Changing a minibinder against elongation factor 1-beta

The target was elongation factor 1-beta from Anaeramoeba flamelloides, possibly a single domain of it: MSIILEKPTSPKGLTELNNYLADKSYIKLYTPTSADVLVFDEIKENPNATKYPHVARWYKHIAFFPVEVREKWEIVKDVKFAEEEEEEDSDLDLFGSDDEEDEEEKEKMRQEMEKLKAEKLKKMEEKEKKNKSRLVMDIAPYDDETDLMGVIDPYVRSIKMEGLLWGSSALEDIAFGAKKLRITAVIVDALVSTYALEEAICEHEDIQSCDTVSFNKL

The starting design was a 91-residue minibinder: NFLERILEILIEIVEIFMEILFIQIFILEKEMKNDENKEEKEEEIDELEDDLYALWKLKRNLKQELERVRTKEKRAKRNRSRRRRRRRRRA

Predicted complex (target, then binder):
Amino acid sequence: MSIILEKPTSPKGLTELNNYLADKSYIKLYTPTSADVLVFDEIKENPNATKYPHVARWYKHIAFFPVEVREKWEIVKDVKFAEEEEEEDSDLDLFGSDDEEDEEEKEKMRQEMEKLKAEKLKKMEEKEKKNKSRLVMDIAPYDDETDLMGVIDPYVRSIKMEGLLWGSSALEDIAFGAKKLRITAVIVDALVSTYALEEAICEHEDIQSCDTVSFNKL
Amino acid sequence: NFLERILEILIEIVEIFMEILFIQIFILEKEMKNDENKEEKEEEIDELEDDLYALWKLKRNLKQELERVRTKEKRAKRNRSRRRRRRRRRA
């Protein structure tokens, strides 16, 4: 399992380290290792405890041990700094697991990439929520016995979708006394599919067709 | 049908281009951590985000058109079934 940290020589690196140490006693899980010595040696001065309370706690704890004790801690190679890889002591590196380090590092990068994608997609969705359109639809029954205003209009208005607001309705003449229901709505373009709405309307057995007559951006 | 298949392929192509743009933005944001030419990279990221937004809108429009094509076929089949049932009830 490979851990990549920013060098703690900048405010950005110290902030990242502080967040990392918020729930950990040592850099690698629950025991002091050479990873703690590596990170400790990069920090030249005692960290500001007001700005970086977890780094300060950890720094004071590591500093409590004499250098002779710290030199005996388990040597690990799976903690690295992001910008510059430390030169490894290759004479003693018998514990490397390239496959495990590669897979853990790839998974971390994949998670960061997925977080980026989610953030950008959310931003684009919020940007599009401002786009609304006025929709006018004509709803035709199979036969003239269907009560458009008493049955069909309430059914259509019972359809609920996020971003959908029903407006006025009226009867329109087709020919020879036949009528259709004309209804208006305001929709948020990114939230309401007009084709999904038409499908929901046409679920009623007495509705033959639903045609969009007008679609105008507001 | 042929139009439906074309639309599905176009959506896949747009998704690939969007993924490429996500990768390019990710790389640039990582490079900004090195504090080199930060303003220039921010401008480049803004341009990529505009392209990403245009592709995202194109993908939405293609999906809406695909839904339109699929719905037209379903309605035709449903209308035929409903008309048969109405004839049987009246006969």

The site had two parts. Binder helix 1 and the early part of helix 2 lay against a target helix spanning M109 to E128, where methionines and leucines sit among charged residues. The arginine-rich far end of helix 2 met an acidic region around target Y142 and Y195 to Q208.

All structures and binding effects here were predicted from modelled interfaces, not measured. Each step changed the best design so far, called the parent.

Step 1. F22M/R82K changed both binder helices. F22 had rested on target K117, K120 and L121, while R82 lay against target Y142 and E205 and hydrogen-bonded to the backbone of C202, E203, H204 and I207. The model said the pair left the interface about as strong as the parent's. M22 touched only K117, and K82 kept the arginine's partners except E203. Lysine probably sufficed because it can also donate hydrogen bonds to backbone carbonyls.

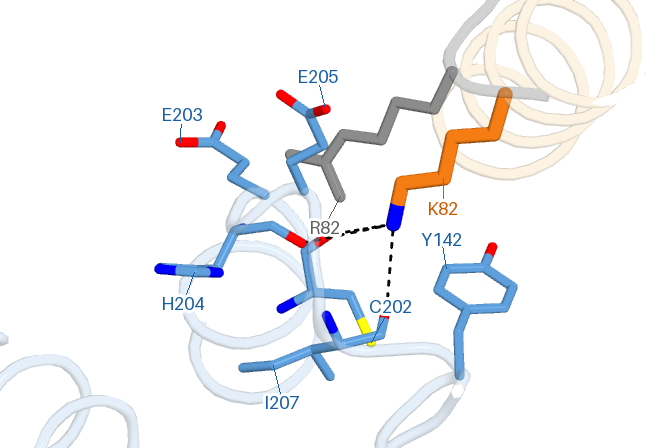
R82K beside target Y142, C202 to E205 and I207, with the old side chain gray, the new one orange and target residues blue. Dashes in these pictures mark polar contacts in a single prediction; the text counts only contacts that most of the models share.

Step 2. F22M/Y53E paired the same methionine with a helix 2 change. Binder Y53 had covered target M124, K127 and E128, hydrogen-bonding to the last. This binder was expected to bind about as avidly as the parent. E53 stayed on M124 and formed a salt bridge with K127, but sat near the like-charged E128, so attraction and repulsion may have cancelled.

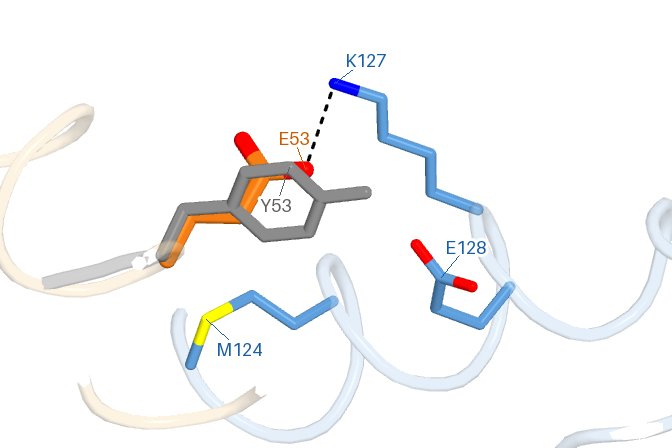
Y53E with target M124, K127 and E128, the old binder overlaid on the new pose.

Step 3. Q64L/R86H altered helix 2, where Q64 had grazed target D189, and R86 had leaned on Y142 and paired with D143 and D206. Against the parent, the prediction was equivalent. L64 met target S193, while H86 lost the salt bridges but touched Y142 and D206 and hydrogen-bonded to the E205 backbone. Binder R89 picked up D206, perhaps compensating.

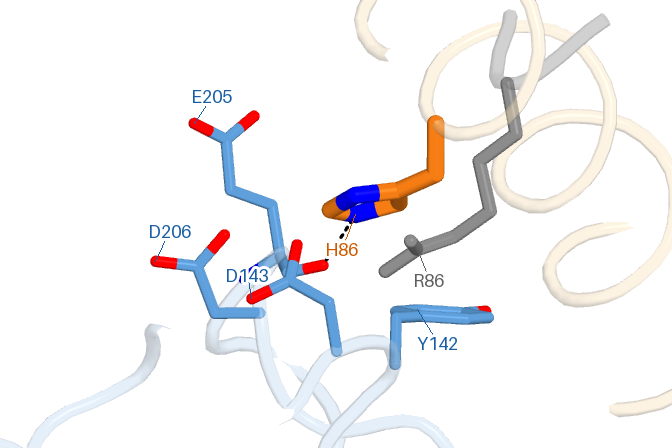
R86H with target Y142, D143, E205 and D206, the old binder overlaid on the new pose.

Step 4. Y53H/E67P replaced the binder tyrosine over target M124, K127 and E128, and a glutamate that had hydrogen-bonded to target S193 and touched Y195. The model left the interface at roughly the parent's strength. H53, another polar ring, reproduced the tyrosine's contacts. P67 made no lasting contact, which suggested that the glutamate contributed little, although proline generally strains a helix.

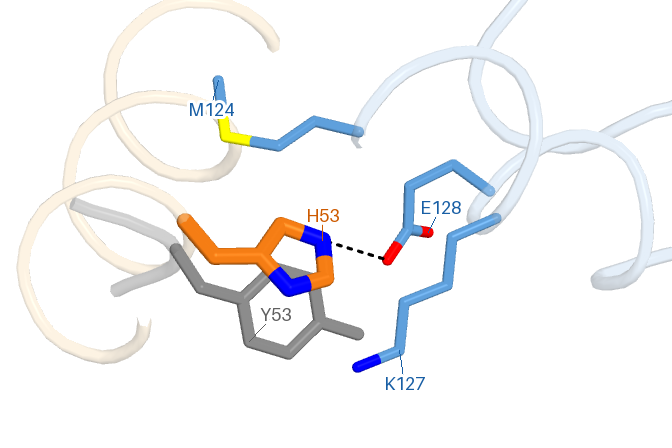
Y53H with target M124, K127 and E128, the old binder overlaid on the new pose.

Step 5. K33E/R82K reversed a helix 1 charge that had no regular target partner and swapped the arginine holding the target backbone near C202. The result was expected to bind as avidly as the parent, or nearly so. E33 also stayed clear of the target, and K82 again kept all but the E203 bond, a likely reason so little changed.

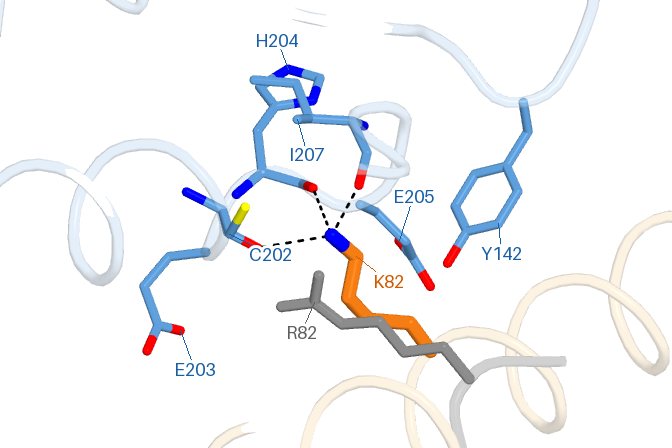
R82K with target Y142, C202 to E205 and I207.

Step 6. R82E/R86E reversed the charges of the binder arginines that had flanked target Y142, one holding the backbone and the other D143 and D206. Versus the parent, predicted binding was weaker. E82 only brushed Y142, and E86 lost steady contact. Glutamate cannot donate hydrogen bonds to carbonyls and was probably repelled by this acidic patch, though the cost could not be divided between the two changes.

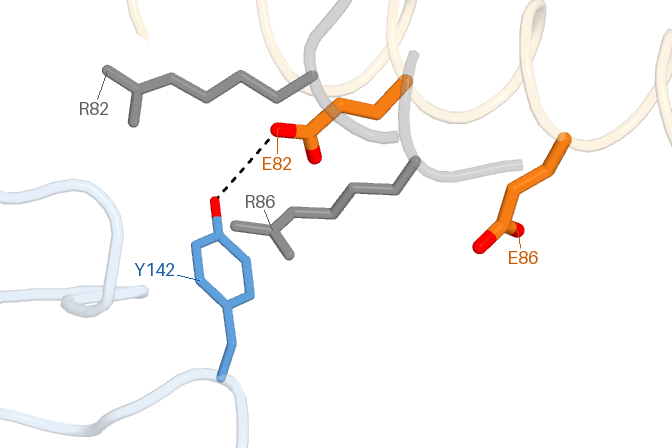
R82E/R86E near target Y142, the old binder overlaid on the new pose.

Step 7. F26Y/R83S changed a helix 1 ring seated on target M109, E112, M113 and L116, and a helix 2 arginine touching Y142. The model said the interface held at about the parent's level. Y26 kept the ring's contacts and added a hydrogen bond to E112, while S83 lost touch with the target. Either both effects were small or they offset each other.

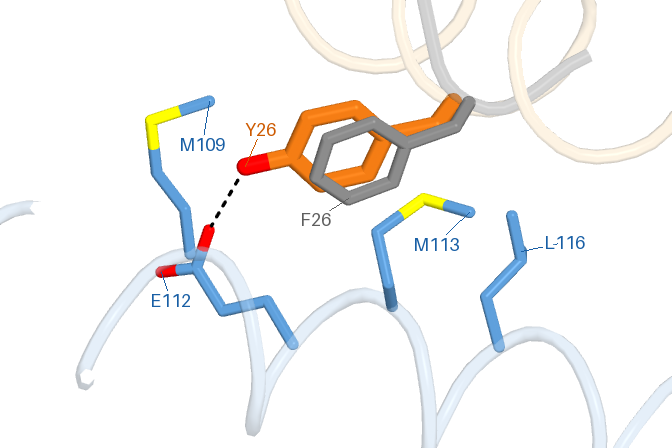
F26Y with target M109, E112, M113 and L116.

Step 8. W56Y/R82K replaced the binder tryptophan lying across target M124, E125 and E128, along with the backbone-binding arginine. This design was predicted to bind about as avidly as the parent. Y56 traded E125 for L121, and K82 behaved as before. The smaller ring apparently still covered the target helix adequately.

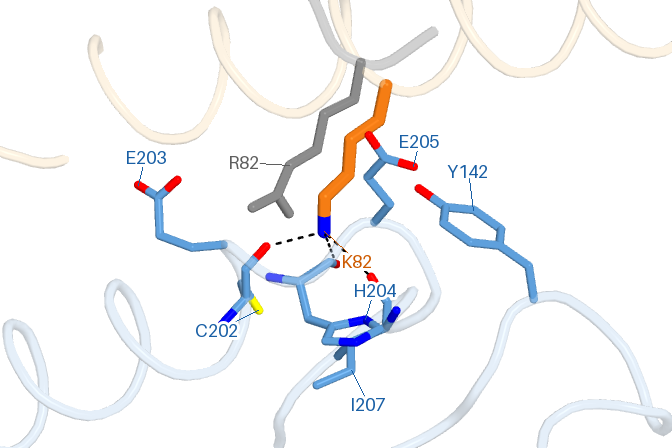
R82K with target Y142, C202 to E205 and I207, the old binder overlaid on the new pose.

Step 9. E29R/R60M replaced two salt-bridging binder residues: E29 had paired with target K120, and R60 with E128. Compared with the parent, the computed result was equivalent. R29 touched L116 and paired with E119, though close to the positive K120, and M60 found no steady partner. Neither original bridge seemed essential, perhaps because water competes for surface charges.

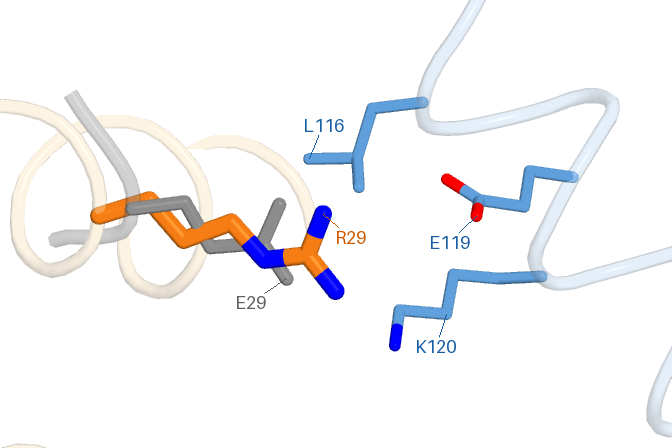
E29R with target L116, E119 and K120, the old binder overlaid on the new pose.

Step 10. R60I/S81E changed the binder arginine paired with target E128 and a helix 2 serine with no stable target contact. The model said the pair strengthened the interface relative to the parent, and this design became the new parent. I60 settled on target A190, binder Q64 gained a hydrogen bond to the D189 backbone, and E81 stayed off the target. Nonpolar contact with the A190 loop, which M60 had not made, plausibly helped, but neither change was tested alone.

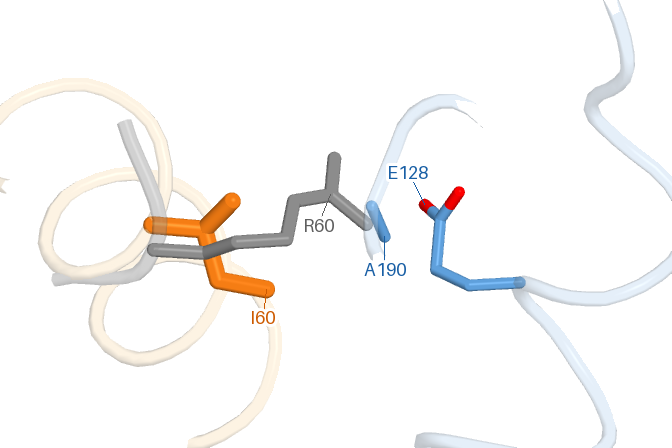
R60I with target E128 and A190.

Step 11. K57Y/N79D was built on the R60I/S81E parent, where K57 touched target E128 and N79 hydrogen-bonded to Y142 and the Q208 backbone. It was expected to bind about as avidly as that parent. Y57 still touched E128, while D79 kept the Y142 bond but lost Q208. A new salt bridge from binder R78 to target E203 may have balanced the loss.

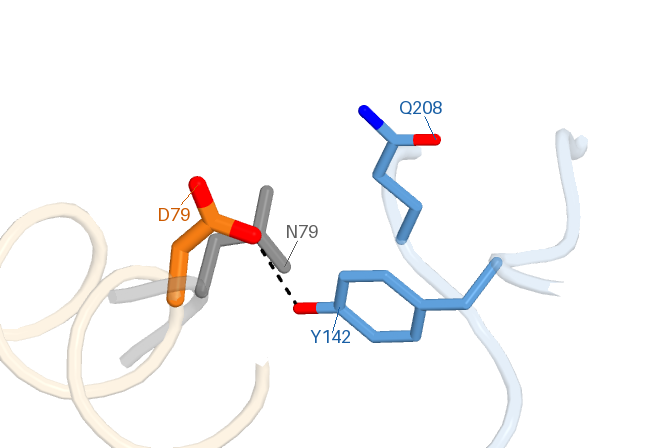
N79D with target Y142 and Q208.

Step 12. F22I/R82S shrank the binder ring on target K117, K120 and L121 and the arginine holding the backbone around C202. Against the parent, the prediction was weaker. I22 touched only K117, and S82 only Y142. Since M22 had given up the same contacts without evident cost, the likelier cause was serine, too short to reach the backbone.

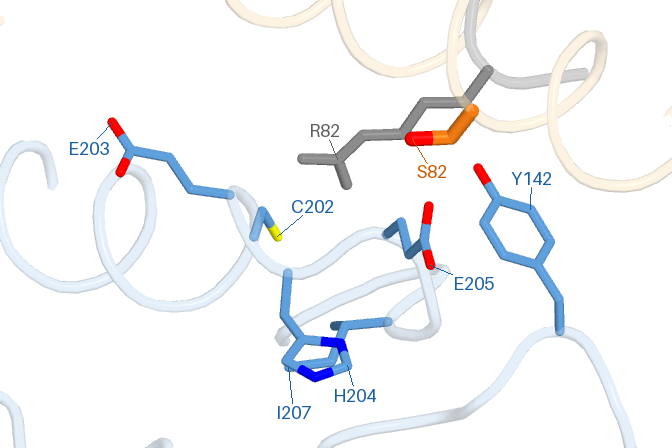
R82S with target Y142, C202 to E205 and I207.

Step 13. Y53W/T71K enlarged the binder ring over target M124, K127 and E128 and replaced a threonine that had skimmed Y195 and E199. The model said this weakened the parent's interface. W53 kept the packing without the E128 hydrogen bond, K71 paired with E198, and binder I60 left A190. E53 had lost that bond harmlessly, so the added bulk may instead have shifted helix 2, but the contacts did not settle the cause.

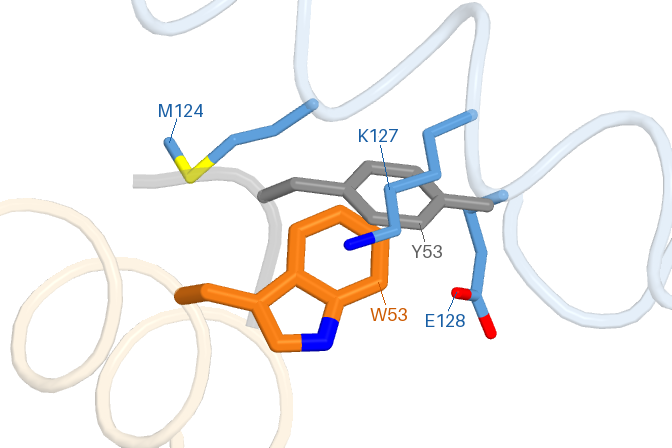
Y53W with target M124, K127 and E128.

Step 14. L52V/R82K shortened the binder leucine touching target M124 and again replaced the backbone-binding arginine. The variant was expected to bind roughly as avidly as the parent. V52 still reached M124 and K82 retained most of the backbone bonds, so both seemed adequate substitutes.

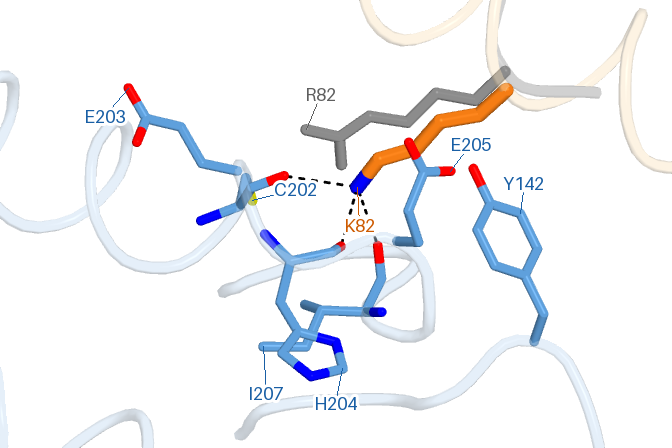
R82K with target Y142, C202 to E205 and I207.

Step 15. I23Y/W56Y replaced the helix 1 isoleucine on target M113 and the helix 2 tryptophan on M124, E125 and E128. Versus the parent, predicted binding was stronger, and both changes were kept. Y23 only grazed M113, while Y56 lay on L121, M124 and E128. Tyrosine may have fitted that nonpolar stretch better, but W56Y had brought no gain alongside R82K in step 8, and the contacts did not clearly explain the improvement.

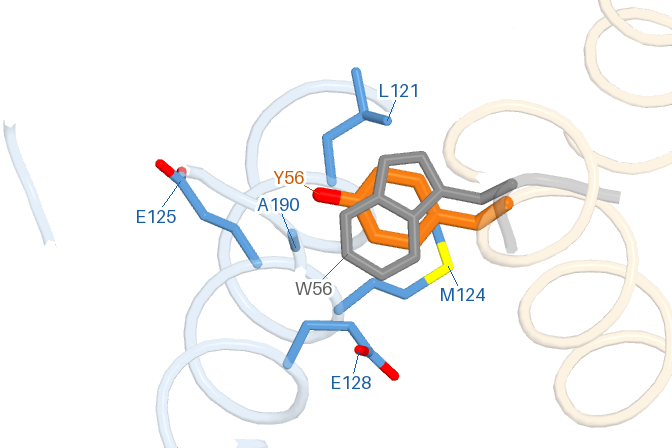
W56Y with target L121, M124, E125, E128 and A190.

The best design carried I23Y/W56Y/R60I/S81E and was predicted to bind far better than the start, with a confidently modelled interface: NFLERILEILIEIVEIFMEILFYQIFILEKEMKNDENKEEKEEEIDELEDDLYALYKLKINLKQELERVRTKEKRAKRNRERRRRRRRRRA

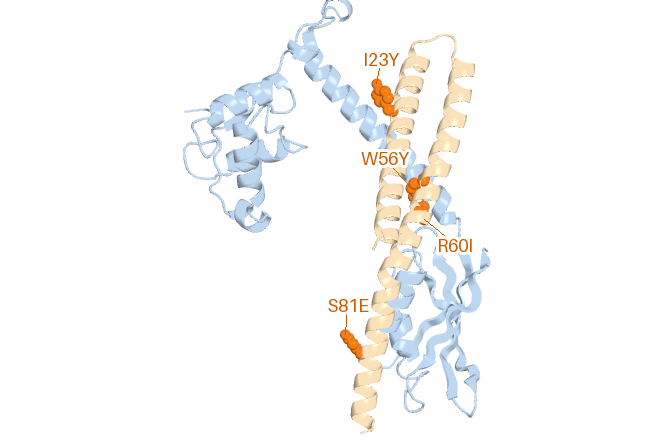
The final complex, with the target pale blue, the binder pale orange and side chains that differ from the start as orange spheres.

For this target, the predictions favored rings and nonpolar side chains along the M109 to E128 helix. That meant phenylalanine or tyrosine at binder position 26, leucine or valine at 52, and tyrosine at 53 and 56, with phenylalanine or methionine at 22. Position 53 also accepted histidine or glutamate. Isoleucine at 60, facing target A190, and tyrosine at 23 were favored too, though each arrived with another change.

At the acidic patch, the predictions favored a long, positive hydrogen-bond donor at binder position 82, arginine or lysine, to hold the target backbone around C202 to I207. Arginine or histidine served at 86, and the untested R75 and R78 paired with nearby target glutamates. The combinations to avoid were glutamates at 82 and 86, serine at 82 with isoleucine at 22, and tryptophan at 53 with lysine at 71.